The target is PqqD from Alphaproteobacteria, a peptide chaperone in the biosynthesis of pyrroloquinoline quinone.

Target sequence: MKDRILISEESVPKFSSHVKLEFNKQREQWVVLAPEKLMVPDETSVAILKFCDGKSTIRSIIDKLTAQYKAKREVISRDVTGLIQDLADKGFMVTVNEGQD

The starting design is a 92-residue minibinder: FNNAKAKEAFLRVMRAFFRKALAYQFPGLSKKIIEQLVDLVEDVYKKYDDVEEVFVEREQLPDPNVYRYVLTIKSKKGEILLQEELIDYANQ

The two are predicted to dock like this:
Amino acid sequence: MKDRILISEESVPKFSSHVKLEFNKQREQWVVLAPEKLMVPDETSVAILKFCDGKSTIRSIIDKLTAQYKAKREVISRDVTGLIQDLADKGFMVTVNEGQD
Amino acid sequence: FNNAKAKEAFLRVMRAFFRKALAYQFPGLSKKIIEQLVDLVEDVYKKYDDVEEVFVEREQLPDPNVYRYVLTIKSKKGEILLQEELIDYANQ
């Protein structure tokens, strides 16, 4: 089985060193750029990705988004964790404590 | 004016944005493949109103002048709305 970065509420996500989240003000659209890969996320995903700065735990991100959006924490937790896990699987994201905790 | 005119304007902006993003991210990607990708993305936006993610991945094939592009579009429900691969004979 392949080793996989597993995402949990204690994880501190950040984009991999060769990955950029960029904003085009004229189009009001965000894009994620990585070697050999391009992703255009929707508005909800962008709200999550803006917190992925290597300084915030997923728990903190979920709590902040729960305060901003009138949705159940369980729903936001699933959406945040699922998105970040998907991006980690694609090589777009890593965790600050990768392989140390 | 109505939703059809607003949607047409949105699609025009999205096509222009996506075209530029592909050319910037993948130097050497042929204009033919760019237009095919843009057309596919537009078709999905015309059919669905819940697109969450447009993802394009490039893989160099054993021939150094041949690239495989995989377009994957997902809905907000996590469903794959489209997955297509295109082969580009670039830099020949």

The site centres on an exposed target strand and its flanking loops, from E36 to D42. Target V31, L33, L38 and V40 form a hydrophobic patch bordered by N24, R27 and Q29, while target M39 and F92 form another near D86 and K90. The binder pairs its first strand with the target strand and lays its first helix across the first patch.

All structures and binding effects described here are computed, not measured. Each design makes one or two swaps in the template, meaning the best binder so far.

Problem: What follows from Q25->M in the first helix together with F55->W in the first strand?

Solution: Predicted affinity is far lower. In the template, Q25 hydrogen-bonds to the backbone of target A34 and K37, and F55 rests against target K37, M39, K90 and F92. Methionine lacks the amide for those bonds and tryptophan needs more room, but the design has no reliable pose and neither swap can be singled out.

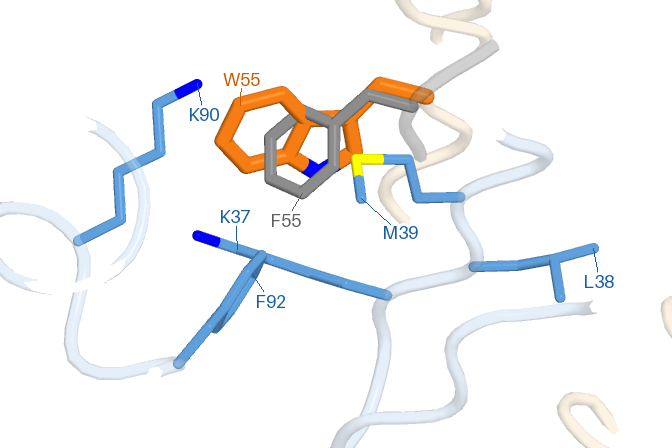
F55->W beside target K37, M39, K90 and F92, with the old side chain gray, the new one orange and target residues blue. Throughout, dashed lines are the polar contacts of just the one model drawn; the discussion ignores those that don't recur across predictions.

Problem: How does F55->Q fare on its own?

Solution: It is predicted to impair binding, and the binder's placement becomes uncertain. Polar glutamine is probably a poor substitute for phenylalanine against the hydrophobic side chains of target M39 and F92.

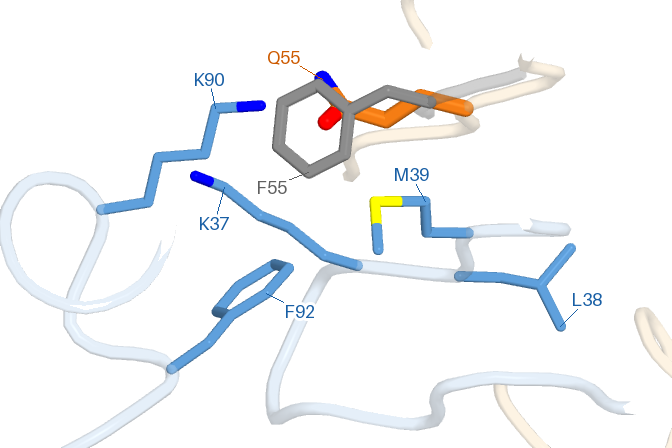
F55->Q with target K37, L38, M39, K90 and F92.

Problem: What happens with F17->D in the helix and F26->L in the following loop?

Solution: The modelled interaction gets much weaker, with no dependable pose. F17 normally touches target N24, R27, Q29, V31 and V40, while F26 lies along target E36, K37 and L38. Burying aspartate near valines is likely costly, though losing the loop's aromatic ring may also contribute.

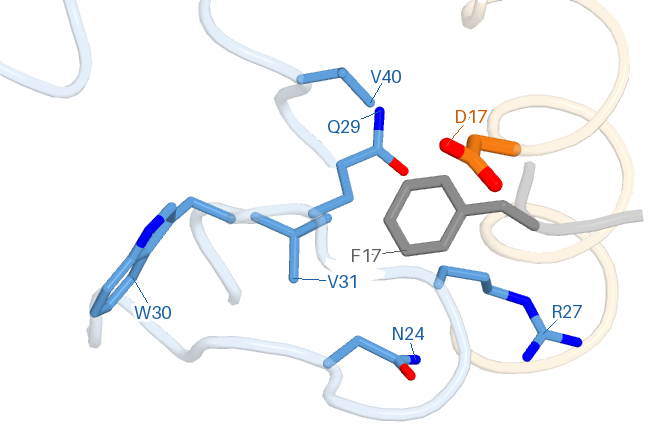
F17->D among target N24, R27, Q29, V31 and V40.

Problem: What does R58->H do in the first strand?

Solution: This design is predicted to bind far more weakly. R58 meets target E36 through a backbone hydrogen bond, packing and a salt bridge. The histidine design cannot be placed with confidence, and the old contacts alone do not establish why the penalty is so large.

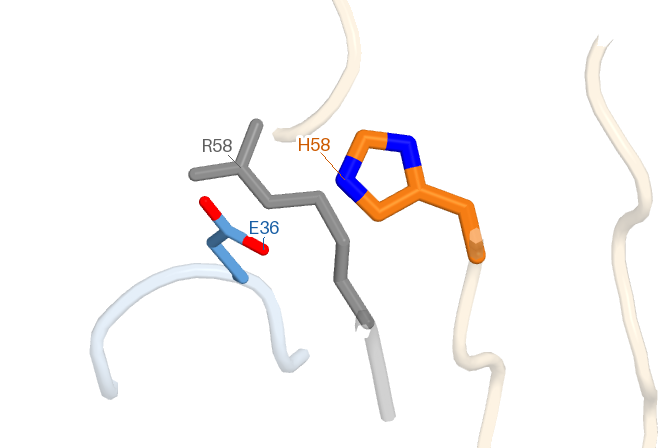
R58->H next to target E36.

Problem: How does F26->I in the loop combine with F55->L in the strand?

Solution: The pair is far inferior by the score. Smaller aliphatic groups replace the rings that lay against target E36 to L38 and around target M39 and F92. Both positions stay hydrophobic, so shape may matter at one or both, but no trustworthy pose shows where.

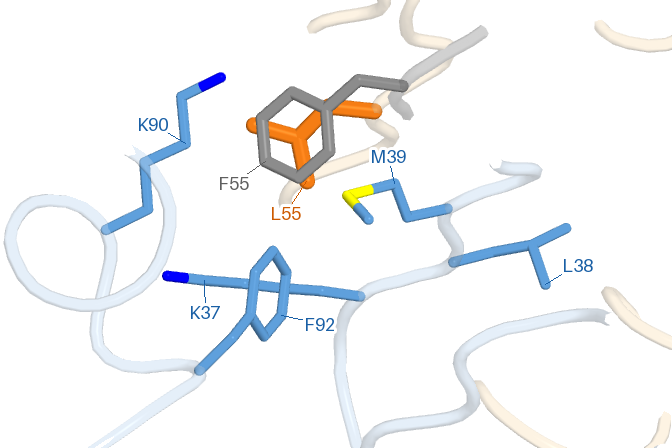
F55->L facing target K37, M39, K90 and F92.

Problem: What comes of E52->R, a charge reversal in the first strand?

Solution: Predicted affinity is much higher, and this design becomes the template. E52 held a negative charge close to target D42. Arginine keeps the backbone hydrogen bond to that residue and adds a salt bridge, so the gain probably comes from turning repulsion into attraction. Binder A16 also comes into contact with target R27.

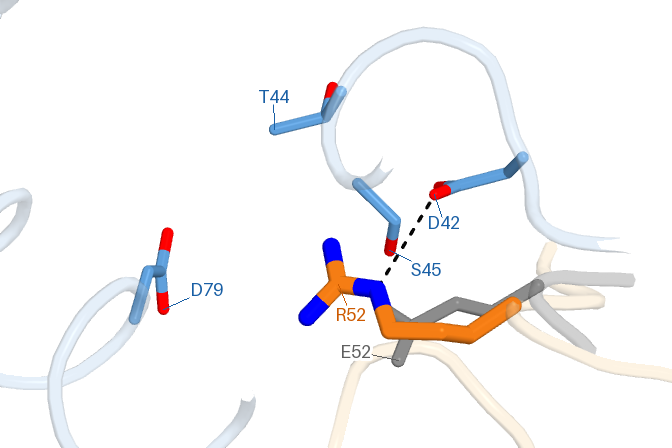
E52->R near target D42, T44, S45 and D79.

Problem: Where do A16->W in the helix and F26->Q in the loop lead?

Solution: They are predicted to impair binding severely, and the complex has no settled arrangement. Tryptophan may crowd the spot where A16 touches target R27, while glutamine may cover target E36 to L38 less well than F26. Either could be responsible.

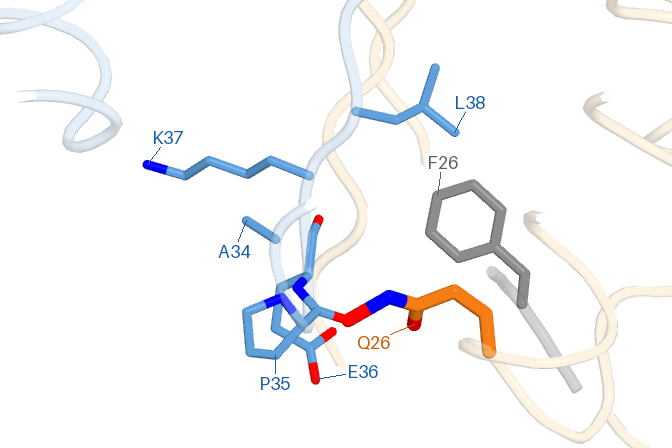
F26->Q alongside target A34, P35, E36, K37 and L38.

Problem: What is the effect of A21->K in the helix with V56->A in the strand?

Solution: The modelled interaction is far weaker and yields no reliable pose. A21 only grazes target L38, and V56 pairs with that residue's backbone. Lysine would bring charge to a hydrophobic patch, and alanine favors strands less than valine does; both are plausible costs.

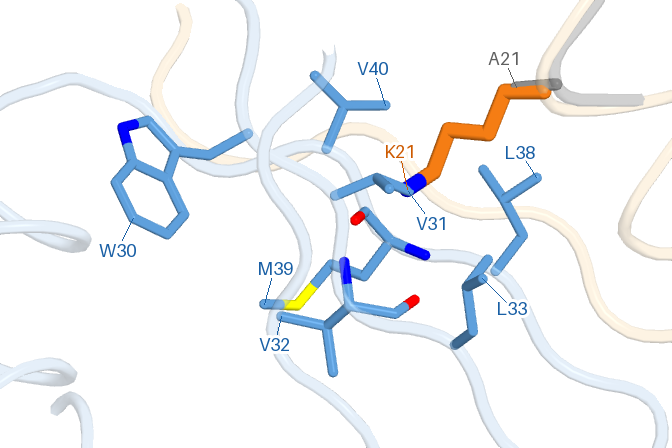
A21->K, laid onto the earlier design's pose, near target V31, L33, L38 and V40.

Problem: How do F17->R in the helix and E53->R in the strand compare with the template?

Solution: The design is predicted to bind more weakly. R17 hydrogen-bonds to the backbone of target R27 and E28 but gives up the ring's contacts with target N24, V31 and V40. R53 trades a salt bridge with target K90 for one with target D86, and binder V13 and A16 lose touch with target R27. The new polar bonds may not repay the lost packing.

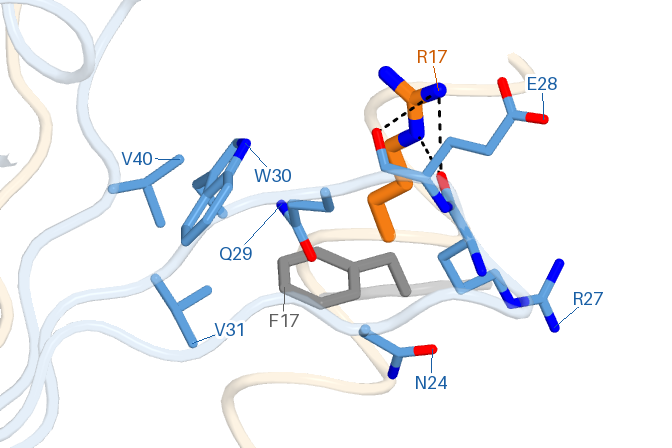
F17->R with target N24, R27, E28, Q29, V31 and V40.

Problem: What about F26->V in the loop plus V54->I in the strand?

Solution: Predicted affinity is much lower, and the new contacts cannot be read reliably. V54 forms a backbone hydrogen bond with target V40, which isoleucine could in principle keep. Valine may be too short to replace F26 against target E36 to L38, although extra bulk at 54 cannot be ruled out.

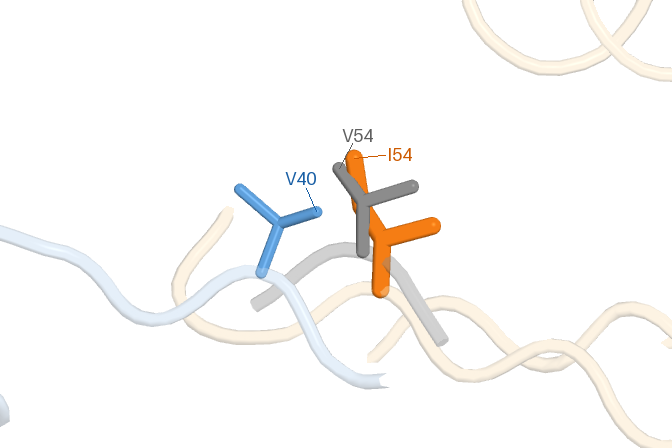
V54->I beside target V40.

Problem: What results when V56->W and R58->H enter the strand together?

Solution: The design is far inferior by the score and has no clear bound position. The original residues pair with the backbone of target L38 and E36. R58->H carried a large penalty alone in the earlier template, so this says little about tryptophan at 56.

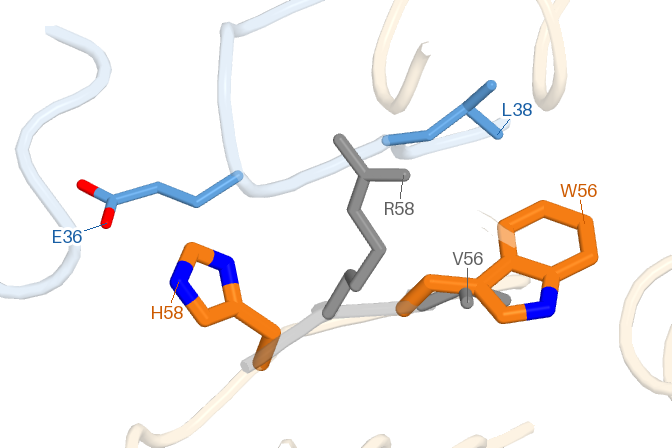
V56->W and R58->H with target E36 and L38.

Problem: How does the binder respond to V13->E in the helix and F55->W in the strand?

Solution: It is predicted to bind much more weakly. E13 only brushes target R27, where valine packed. W55 keeps target M39, K90 and F92 and reaches L87, but leaves K37. The salt bridge from binder E53 to target K90 also disappears, as does the contact from binder A16 to target R27. The cost may be spread over both patches.

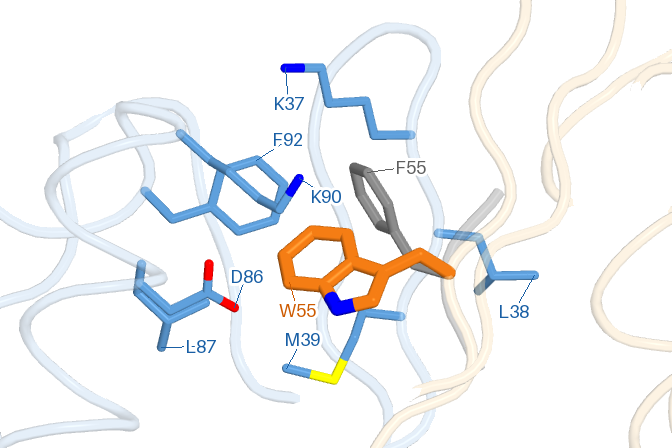
F55->W among target K37, M39, D86, L87, K90 and F92.

Problem: What do K20->E in the helix and F55->L in the strand bring?

Solution: They are predicted to improve binding, and both join the template. K20 had no lasting contact, whereas E20 forms a salt bridge with target R27. L55 still covers target M39 and F92, binder E57 gains a salt bridge with target K37, and binder M14 settles against target Q29. The new charge pairs are a plausible cause, though neither swap is isolated. Leucine's acceptability here casts suspicion on F26->I in the earlier pairing.

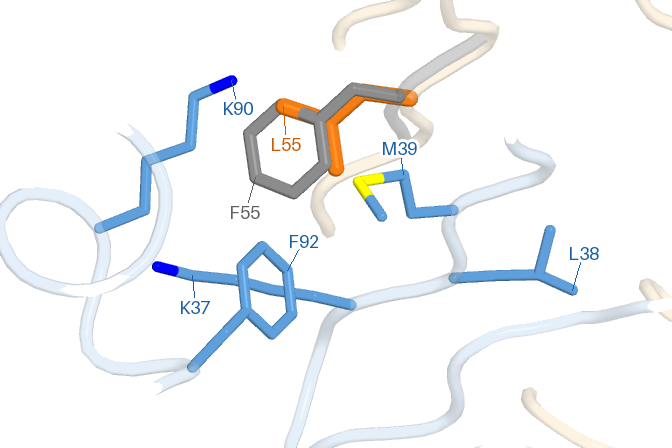
F55->L with target K37, L38, M39, K90 and F92.

Problem: What does reversing a strand charge with R58->E do?

Solution: Predicted affinity is about the same, so the template keeps R58. Glutamate loses the salt bridge with target E36 but retains the backbone hydrogen bond and lies against that residue. The bridge therefore seems dispensable, leaving the histidine result unexplained.

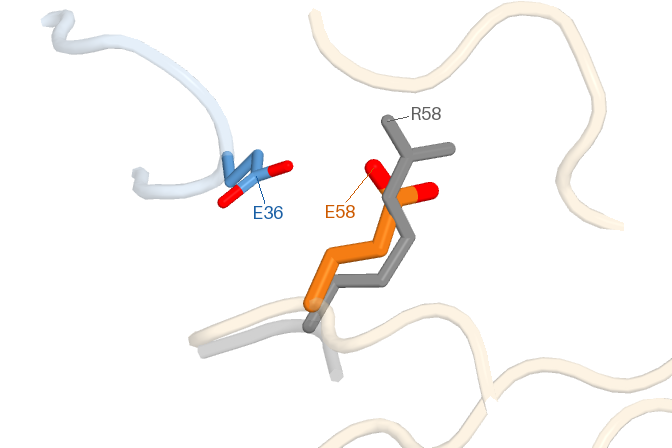
R58->E beside target E36.

Problem: How do the helix swaps V13->R and A21->I turn out?

Solution: The modelled interaction gets stronger, and both are carried forward. V13 and A21 made only glancing contacts in the template. R13 now rests on target R27 and hydrogen-bonds to its backbone, while I21 reaches target V31, L33 and L38, apparently filling hydrophobic space. Binder E20 adds a hydrogen bond to target N24, and binder V56 packs against target L38. Either swap or both may supply the gain.

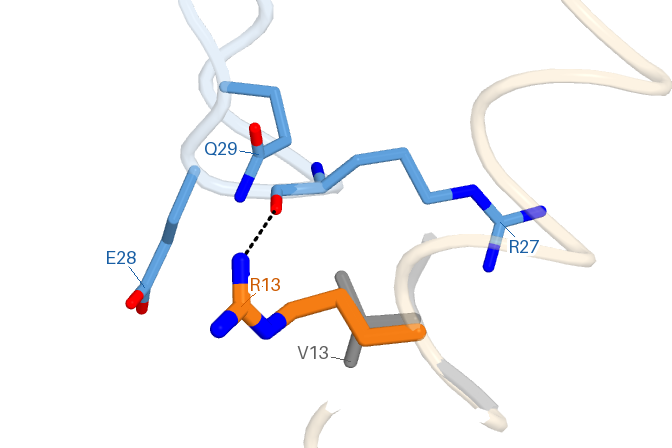
V13->R near target R27, E28 and Q29.

Problem: What follows from K74->W in the second strand?

Solution: The design is level with the template by the score, and K74 stays. Lysine forms a salt bridge with target D86 but sits near the positive target K90. Tryptophan gives up both interactions and leans on target K90, so the losses and gains may cancel.

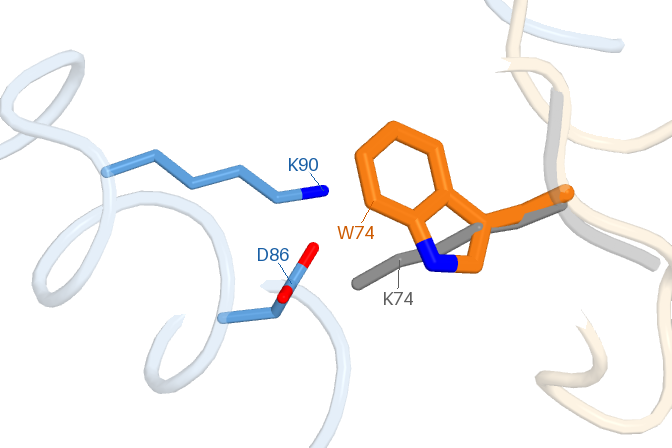
K74->W with target D86 and K90.

Problem: What happens when F17->K in the helix accompanies L55->F in the strand?

Solution: Predicted affinity is far lower. K17 still touches target R27 and Q29 but not N24, V31 or V40, and nearby binder M14, A16 and E20 lose contacts too. F55 covers target M39 and F92 as it did in earlier templates, making the missing ring at 17 the likelier cause, though an unproven one.

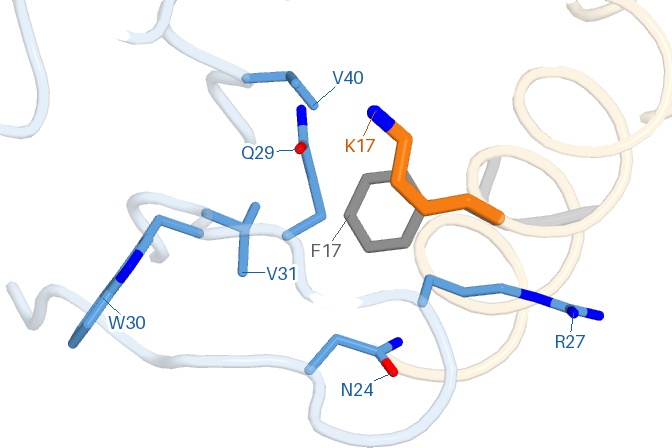
F17->K among target N24, R27, Q29, V31 and V40.

Problem: What is the effect of M14->L and L22->R, both in the helix?

Solution: The pair is predicted to impair binding and is not kept. L14 scarcely reaches target Q29, where methionine packed, and R22 loses leucine's light touch on target L38. Binder Y24 gains contacts with target E22 and V31, but binder F17, E20 and I21 lose theirs with target V40, N24 and V31, respectively. This suggests a less snugly seated helix.

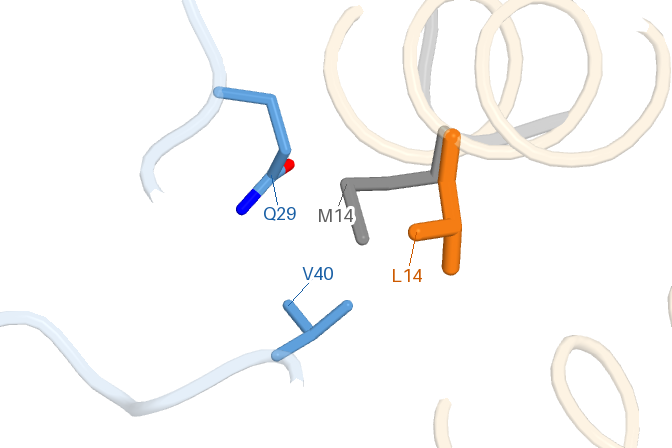
M14->L near target Q29 and V40.

The best design overall carries V13->R, K20->E, A21->I, E52->R and F55->L. It has a confidently modelled interface and is predicted to bind far more tightly than the start.

Final sequence: FNNAKAKEAFLRRMRAFFREILAYQFPGLSKKIIEQLVDLVEDVYKKYDDVREVLVEREQLPDPNVYRYVLTIKSKKGEILLQEELIDYANQ

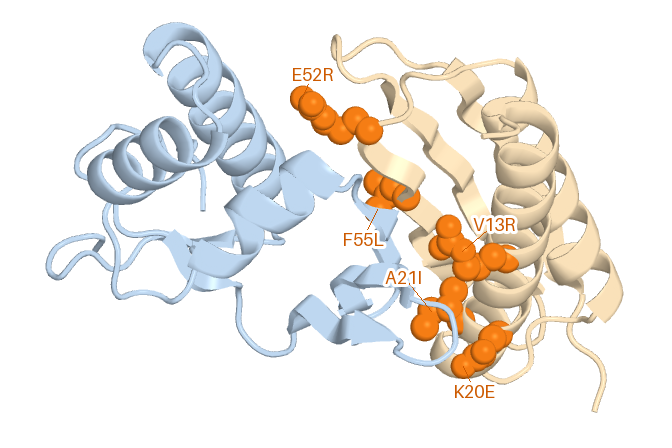
The whole final complex, with the target pale blue, the binder pale orange and side chains that differ from the start as orange spheres.

For this target, the predictions favor a binder strand whose positions 52, 54, 56 and 58 pair with the backbone of target D42, V40, L38 and E36. A positive side chain at 52, facing target D42, is the clearest single gain. Position 55 suits leucine or phenylalanine against target M39 and F92, while the salt bridges at 58 and 74 appear optional.

In the helix and loop, the favored designs keep phenylalanine at 17 and 26, methionine at 14, and glutamine at 25 for bonding to the target backbone. On the evidence of paired swaps, they also suit isoleucine at 21 on the hydrophobic patch, with arginine at 13 and glutamate at 20 around target R27.

The predictions argue against glutamate at 52, glutamine at 55 and histidine at 58. Less directly, because these swaps came in pairs, they also disfavor charge at 17 or 21, tryptophan at 55 and losing the ring at 26.